A minibinder against ribosomal protein uL24

A tyrosine, the only one in the chain, marks this site on large ribosomal subunit protein uL24 from an unclassified Candidatus Sumerlaeota. Around it are strands bearing valines, a proline and small polar residues, bordered by loops with aspartates and lysines. All the complexes described here are computer models, and the binding outcomes are predictions drawn from them, not measurements.

Target sequence: MASRIRKGDLVYVASGDDKGVTGRVLTVLPREGKAIVEKVNMVTKHRRARGRGQVGGMVTQEAPIHLSKLALVDPKTSQPVRIRWEIRPDGTKARLSKKSGATI

Starting binder, 81 residues: QRPFTPAERSRGRIMVAVLVQELAEEQGRADEVRRRRREIGKRDDLAALAQLFLELQGADPSRPAANVRIGRPEVREILRQ

The predicted pose of the binder on its target:
Amino acid sequence: MASRIRKGDLVYVASGDDKGVTGRVLTVLPREGKAIVEKVNMVTKHRRARGRGQVGGMVTQEAPIHLSKLALVDPKTSQPVRIRWEIRPDGTKARLSKKSGATI
Amino acid sequence: QRPFTPAERSRGRIMVAVLVQELAEEQGRADEVRRRRREIGKRDDLAALAQLFLELQGADPSRPAANVRIGRPEVREILRQ
Repeated sequence: MASRIRKGDLVYVASGDDKGVTGRVLTVLPREGKAIVEKVNMVTKHRRARGRGQVGGMVTQEAPIHLSKLALVDPKTSQPVRIRWEIRPDGTKARLSKKSGATI
Repeated sequence: QRPFTPAERSRGRIMVAVLVQELAEEQGRADEVRRRRREIGKRDDLAALAQLFLELQGADPSRPAANVRIGRPEVREILRQ
């Protein structure tokens, strides 16, 4: 199933703990309906110390975020964009901005 | 000076947020600004977002392309206070 949001897209977080942040999509997880977005949905994992005297560590990483929380942004106009699909005569599928008609 | 509709304010908020981050990246302040925007976004504080944009714009007056994007009436009104 083709995703509205693709790797490399610029997105804005419209809800949740990261509301108001923008970032580039690092990867899309289509089966889950999620994406990993750079510096968005940062989680801290704590690894328990093992053995006497060892100190556990904290690791910060981007966790998957639901695509429904993300708004696609046209980097040329800096505005939120809705898309439509166009099937070209050669059979390829283009993603176009509904507002401007430009290929995204 | 008519008030913006909720939809116009929402589009303006997103546009300013994108422009703020672009300026921050050009200035090497991307992580600092992202943290500030996250806190601003939690409060839905459009005035604070506008002030952040003005702060960054004053730090890089040589970037007129970003200023052209701000010329839109809905964005200018948001930035006025």

At the outset, binder helix 1 lies across the target's Tyr12, Val73 and the stretch from Ser78 to Pro80. Helix 2 extends arginines toward the target's Asp18, Gly20, Val21, Thr22 and Lys39. Each step makes substitutions in the reference, the best binder so far, and is compared with it.

Step 1. With R38A, the binder is predicted to hold the target more loosely. Binder Arg38, on helix 2, forms a salt bridge with target Asp18, donates a hydrogen bond to the Lys39 backbone and rests against Val21. Alanine has neither the reach nor the charge for this, and the variant cannot be placed reliably on the target.

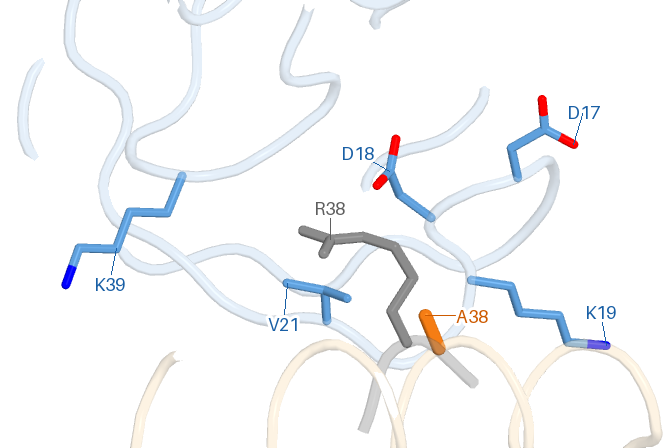
R38A near target Asp18, Val21 and Lys39, with the old side chain gray, the new one orange and target residues blue. The close-ups each come from a single predicted structure, whose polar contacts are dashed; the text counts only contacts that most of the models share.

Step 2. V18I + R38K is computed to destabilize binding. Binder Val18, on helix 1, normally sits against target Val73 and Ser78. Isoleucine adds one carbon there, while lysine keeps the charge at 38 but gives up arginine's broad hydrogen-bonding head. Conservative as both seem, no dependable binding mode emerges, and either could be responsible.

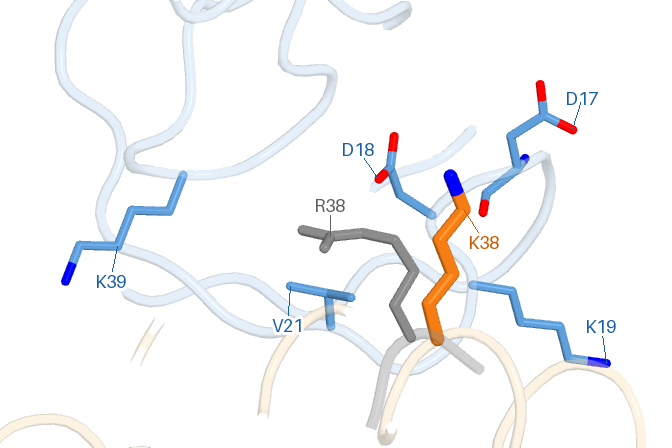
R38K beside target Asp18, Val21 and Lys39.

Step 3. Predicted affinity after G12A + M15F stands above that of the reference. Binder Phe15 covers target Ser78 and Gln79 as methionine did, perhaps more firmly because a ring is less flexible. Ala12, like the glycine, makes no lasting contact but may steady helix 1. Elsewhere, binder Glu74 gains a hydrogen bond to target Gln79, and binder Arg11 nears the like charge of target Lys99. The substitutions cannot be credited separately, and both are carried forward.

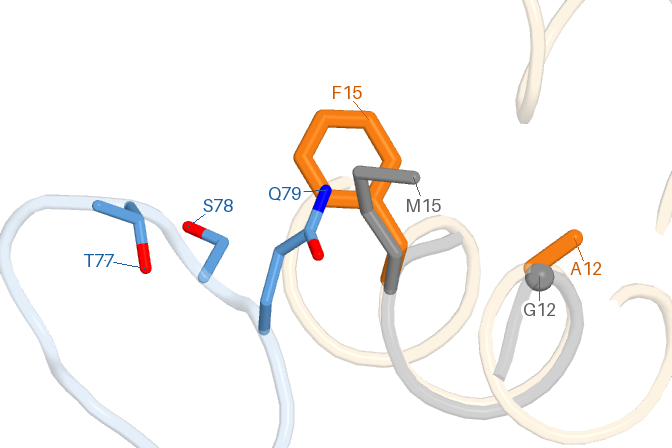
M15F and G12A, with target Thr77, Ser78 and Gln79.

Step 4. Relative to the reference, V18L + R38L greatly weakens the modelled association, leaving no trustworthy complex. Leucine at binder position 38 could still offer a greasy surface to target Val21, but cannot pair with Asp18 or bond to the Lys39 backbone. At binder position 18, it may be too long for the space beside target Val73.

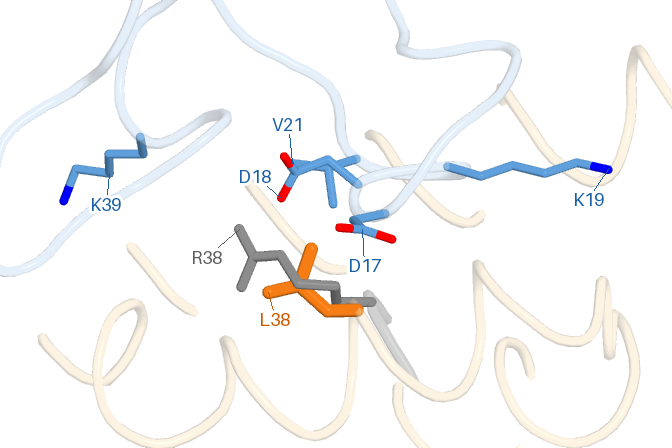
R38L with target Asp18, Val21 and Lys39.

Step 5. Given V18Y + G41W, the binder will likely bind far worse. Large aromatics replace the valine facing target Val73 and Ser78 and a helix 2 glycine that only grazes target Lys19 and Gly20. Crowding at either place is plausible, although the variant's placement is too uncertain to show it.

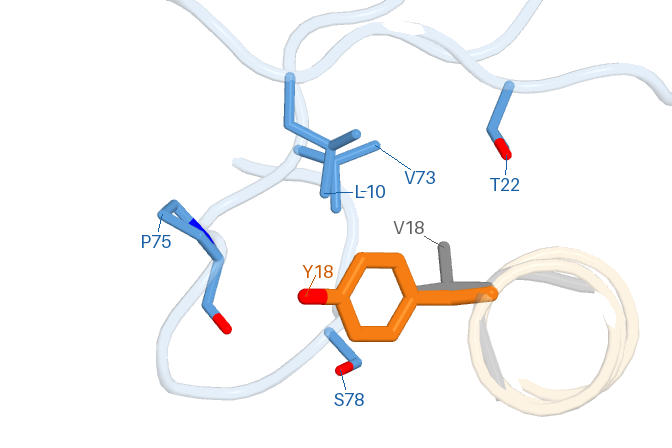
V18Y laid onto the earlier design's pose, near target Leu10, Val73 and Ser78.

Step 6. With R37L, the binder is predicted to grip the target much more tightly. Binder Arg37, on helix 2, lay against target Val21 and hydrogen-bonded to Thr22 and the Gly20 backbone, whereas leucine merely brushes this strand. Binder Gln21, on helix 1, now contacts target Val21 and bonds to both the side chain and backbone of Thr22. I infer that removing the arginine gives the glutamine access to the strand. This variant becomes the reference.

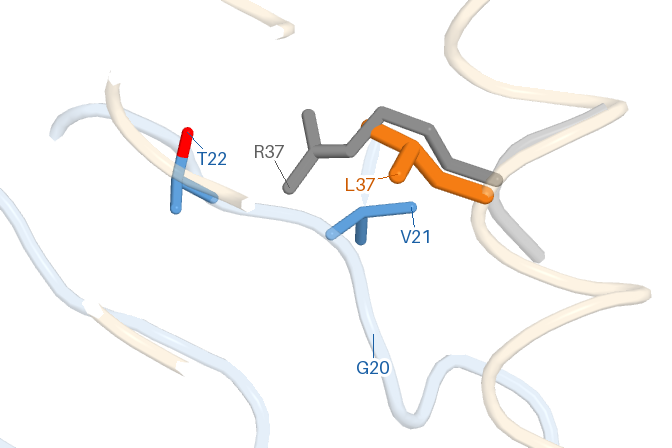
R37L alongside target Gly20, Val21 and Thr22.

Step 7. R11E + V18R + R34A + L37V is computed to be strongly destabilizing, and no convincing complex forms. The binder reverses a charge beside target Pro80, trades its compact Val18 for a long cation, loses the Arg34 side chain that covered target Val21 and Lys39, and shortens residue 37. Arginine near target Val73 looks awkward, but the causes cannot be separated.

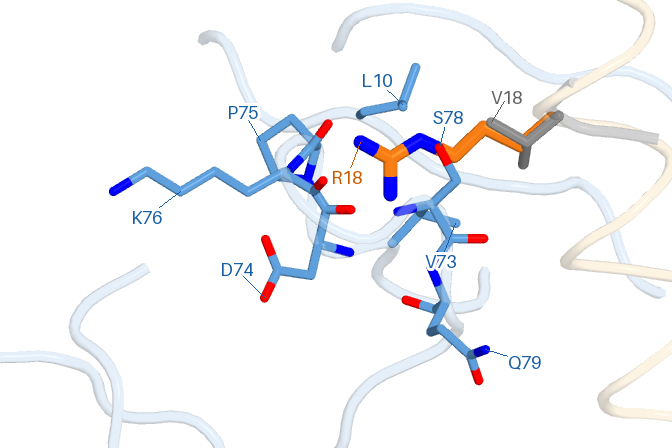
V18R laid onto the earlier design's pose, near target Leu10, Val73 and Ser78.

Step 8. Predicted affinity after R11K + E22I + L37V + R38Q falls far below that of the reference. Binder Gln38 hydrogen-bonds to target Asp18 and the Asp17 backbone, but the salt bridge and the Lys39 backbone bond are gone. Binder Gln21 also loses its bond to the side chain of target Thr22. Of the other new residues, Lys11 stays on target Pro80, close to positive Lys99; Ile22 remains marginal at Ser78; and Val37 meets Gly20 and Val21. The lost polar interactions are reasonable suspects.

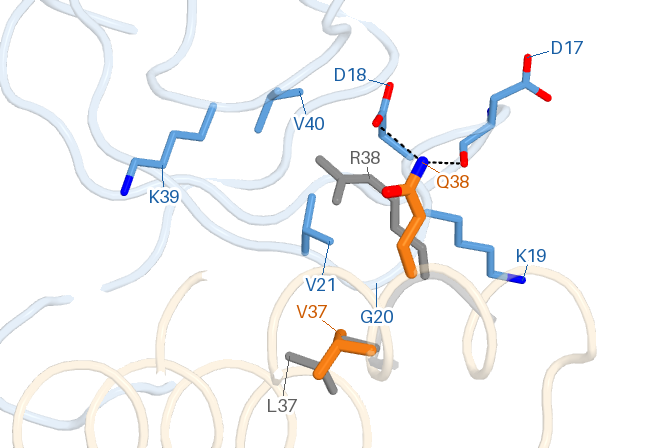
R38Q and L37V, with target Asp17, Asp18, Gly20, Val21 and Lys39.

Step 9. F15H + Q21S strengthens the modelled association. Binder His15 keeps a ring against target Ser78 and Gln79, and its polarity may suit those neighbors. Binder Ser21 retains a hydrogen bond to the side chain of target Thr22 but gives up glutamine's backbone bond and packing. These contacts do not readily explain the gain. Both substitutions enter the reference.

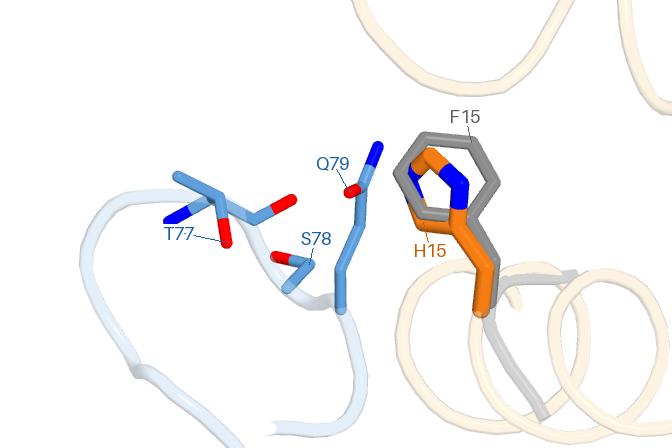
F15H beside target Thr77, Ser78 and Gln79.

Step 10. Given R11F, the binder will likely bind about as well as before. The ring on helix 1 keeps arginine's contact with target Pro80 and adds Gln79, while binder Asp31 gains a salt bridge to target Lys39. The additions bring no clear benefit, and the positive charge at 11 appears dispensable. The reference stays.

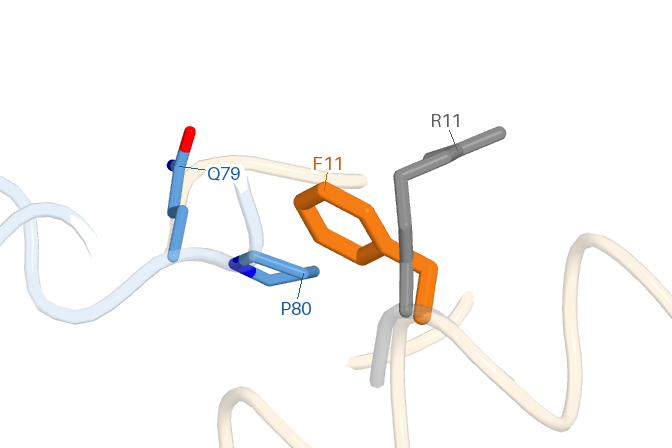
R11F with target Gln79 and Pro80.

Step 11. With V18W, the binder is predicted to hold the target far more loosely, and it finds no reliable position. Here binder residue 18 changes alone. Tryptophan is hydrophobic too, so the likely problem is size: an indole where valine met target Val73 and Ser78 could prop helix 1 off the surface.

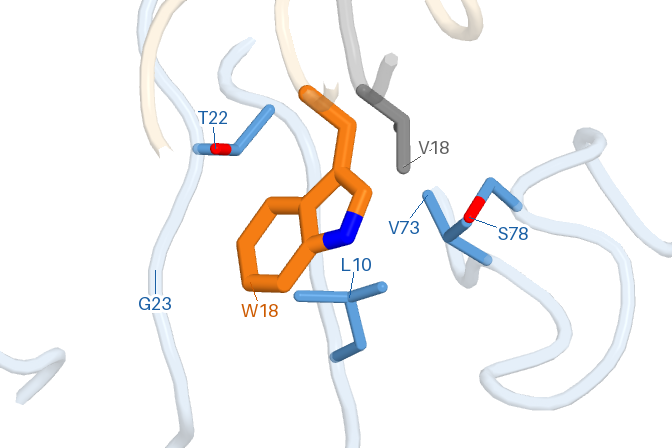
V18W among target Leu10, Thr22, Val73 and Ser78.

Step 12. H15T + R34W + I70W + E74V is computed to destabilize binding severely. Binder Trp34 extends arginine's contacts with target Val21 and Lys39 to Thr22 and Val40, and Trp70, on helix 4, newly reaches target Thr77. However, binder Thr15 only skims the target's Ser78 to Pro80, and Val74, on helix 5, loses a faint contact with Gln79. Losing the ring at 15 may matter; the added bulk evidently does not rescue the combination.

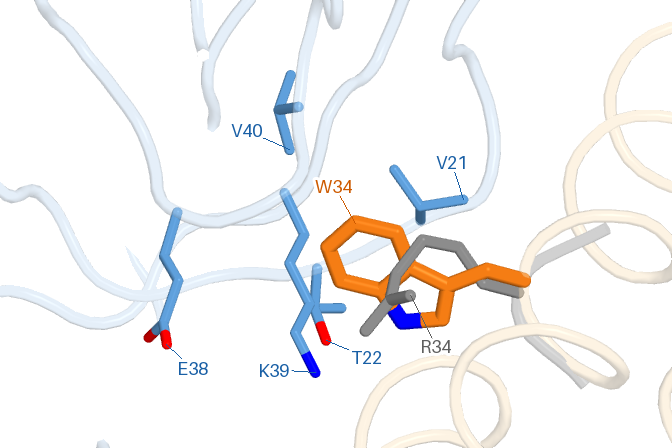
R34W beside target Val21, Thr22, Lys39 and Val40.

Step 13. Predicted affinity after P3E + S21Q + L37M + E74V rises above that of the reference. The restored binder Gln21 again lies against target Thr22 and bonds to its backbone as well as its side chain. Flexible Met37 settles on target Val21, which leucine only brushed. Binder Glu3, in a loop, and Val74 make no sustained target contact, and binder Glu22 loses a hydrogen bond to target Ser78. A closer fit along the strand plausibly explains the gain, though no substitution is isolated. All four are kept.

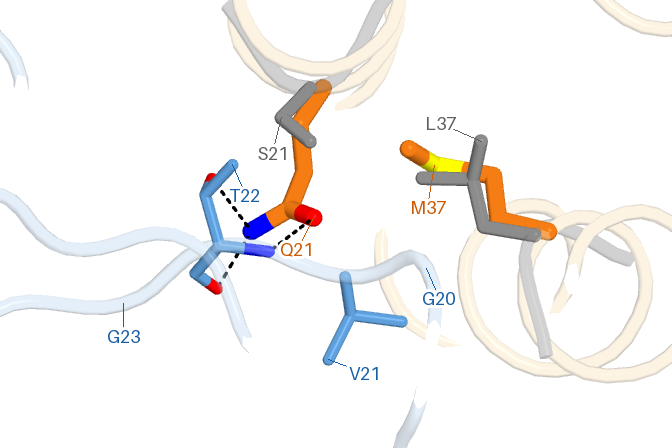
S21Q and L37M along the target strand from Gly20 to Gly23.

Step 14. R11Q + V18L + E22S + G41F sharply weakens the modelled association, with no credible arrangement of the two chains. The binder's Arg11 lay on target Pro80, and its Glu22 and Gly41 were peripheral. Enlarging binder Val18 beside target Val73 is again suspect, as is putting a ring at 41, next to target Lys19 and Gly20.

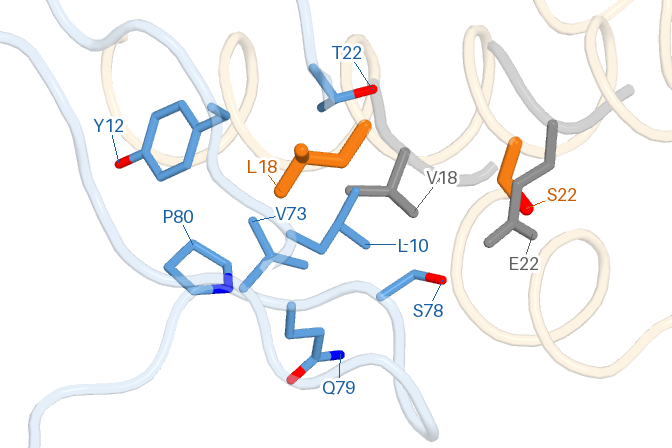
V18L and E22S, with target Leu10, Tyr12, Val73 and Ser78.

Step 15. Given R11E + I70A, the binder will likely bind much as the reference does. Binder Glu11 still rests on target Pro80 despite the reversed charge, suggesting that the side chain's carbon stem supplies the contact. Residue 70 has no stable target contact before or after. Binder Leu19 and Asn67 pick up interactions with target Ser78, without net advantage, and neither substitution is kept.

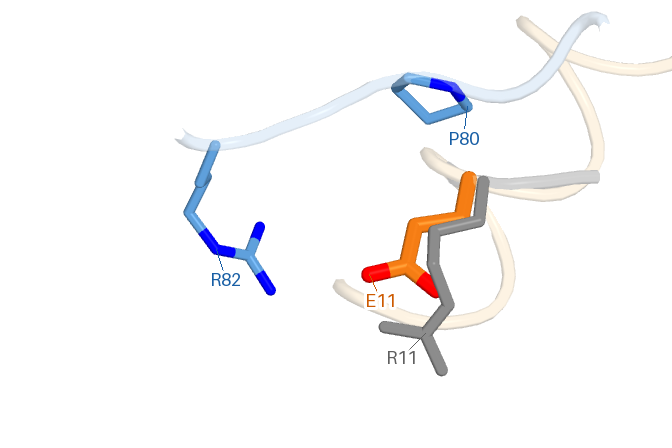
R11E near target Pro80 and Arg82.

Step 16. With H15T + Q21P, the binder is predicted to hold the target less tightly. Binder Thr15 contacts target Ser78 and bonds to its backbone but no longer covers Gln79. Binder Pro21 cannot make glutamine's hydrogen bonds to target Thr22 and may distort helix 1. Binder Met37 also leaves target Val21, and a new contact between binder Val18 and target Leu10 does not compensate.

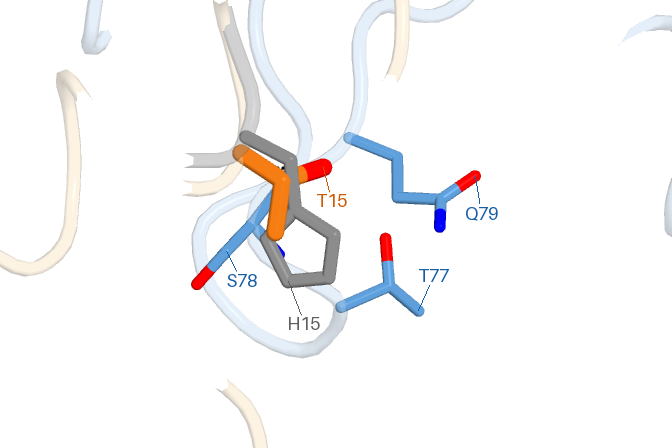
H15T beside target Thr77, Ser78 and Gln79.

Step 17. R11F + R13A is computed to be roughly neutral for binding. Binder Phe11 again spans target Gln79 and Pro80, while Ala13, also on helix 1, all but loses arginine's contact with target Tyr12. Binder His15 and Glu22 gain hydrogen bonds to target Ser78. Either Arg13 contributes little or these gains offset its loss. The reference is unchanged.

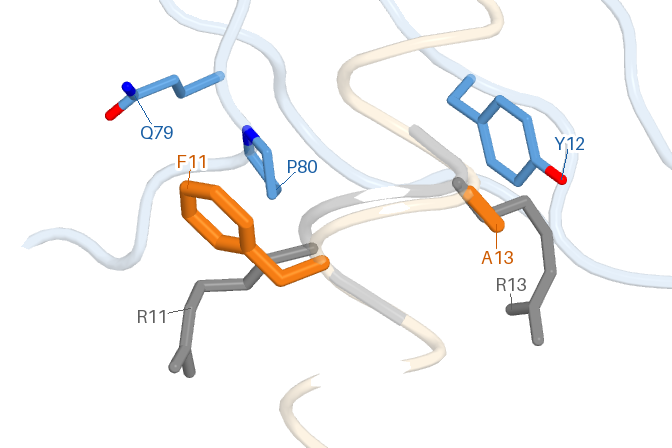
R11F and R13A, with target Tyr12, Gln79 and Pro80.

Step 18. Predicted affinity after I14N + A17S + R34M + K42R lies far below that of the reference, and the binding mode is unresolved. Binder Ile14 bridged target Tyr12 and Pro80, and Ala17 also lay against that tyrosine. Making both polar probably spoils a hydrophobic patch. However, helix 2 also changes at 34, over target Val21 and Lys39, and at 42, on the fringe near Asp17, so the cause remains uncertain.

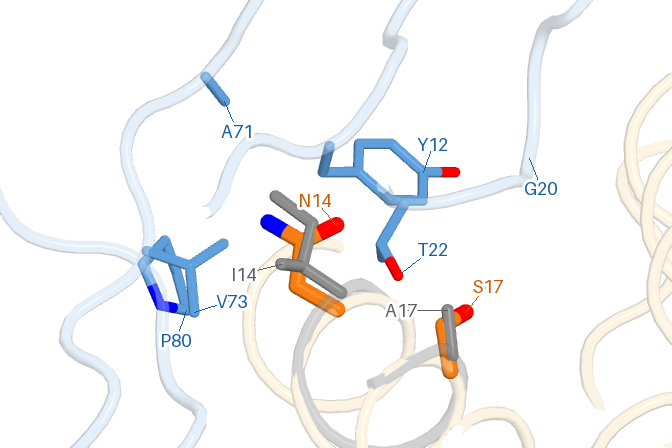
I14N and A17S laid onto the earlier design's pose, near target Tyr12, Val73 and Pro80.

Step 19. V18W, now made in the newer reference, again greatly weakens the modelled association and yields no dependable complex. The intervening changes, including those at binder positions 21 and 37, have apparently made no room for an indole against target Val73 and Ser78.

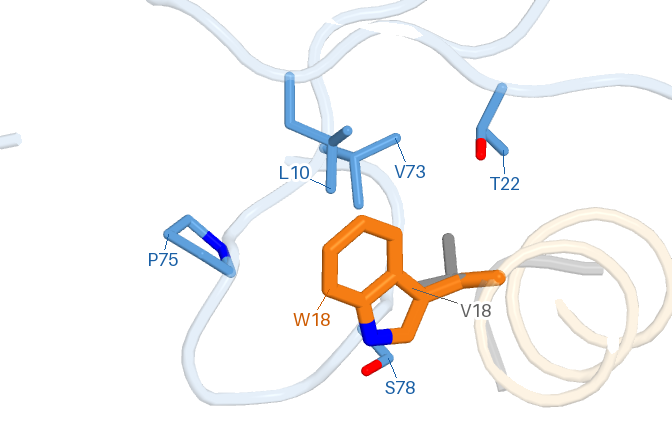
V18W with target Leu10, Thr22, Val73 and Ser78.

The best design overall comes from step 13 and differs from the start by P3E + G12A + M15H + R37M + E74V. Its interface is modelled with confidence, and it is predicted to bind far better than the starting binder.

Final binder: QREFTPAERSRARIHVAVLVQELAEEQGRADEVRRRMREIGKRDDLAALAQLFLELQGADPSRPAANVRIGRPVVREILRQ

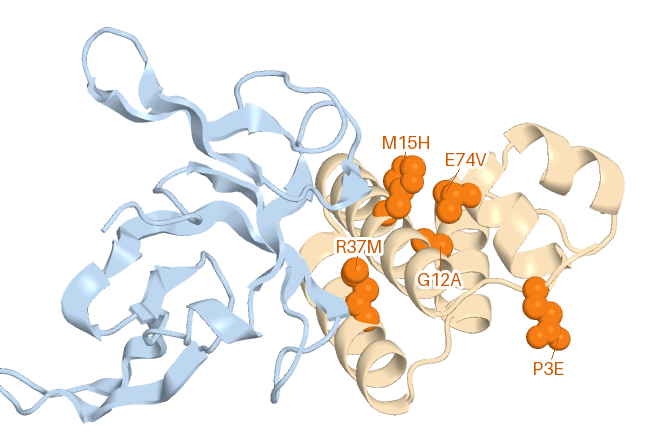
The whole final complex, with the target pale blue, the binder pale orange and side chains that differ from the start as orange spheres.

For this target, the predictions favor a close-fitting helix 1. Binder Ile14 and Ala17 supply nonpolar surface to target Tyr12, with Ile14 also reaching Pro80, though they were only changed together. Binder Val18 suits the space at target Val73 and Ser78: every design with a larger residue there fares worse, although only tryptophan was tested alone. The improved designs carry a ring at binder position 15, over target Ser78 and Gln79, and a hydrogen-bonding side chain at 21 for target Thr22, histidine and glutamine in the best of them. Binder position 11 tolerates positive, negative and aromatic residues.

On helix 2, the predictions favor Arg38, which pairs with target Asp18 and bonds to the Lys39 backbone, and leucine or methionine in place of arginine at 37, beside target Val21. Keeping binder Arg34 and Gly41 is prudent, though neither was changed alone. Above all, the models argue against bulk at binder position 18 and loss of the arginine at 38, and more tentatively against polar residues at 14 and 17, threonine at 15 and proline at 21.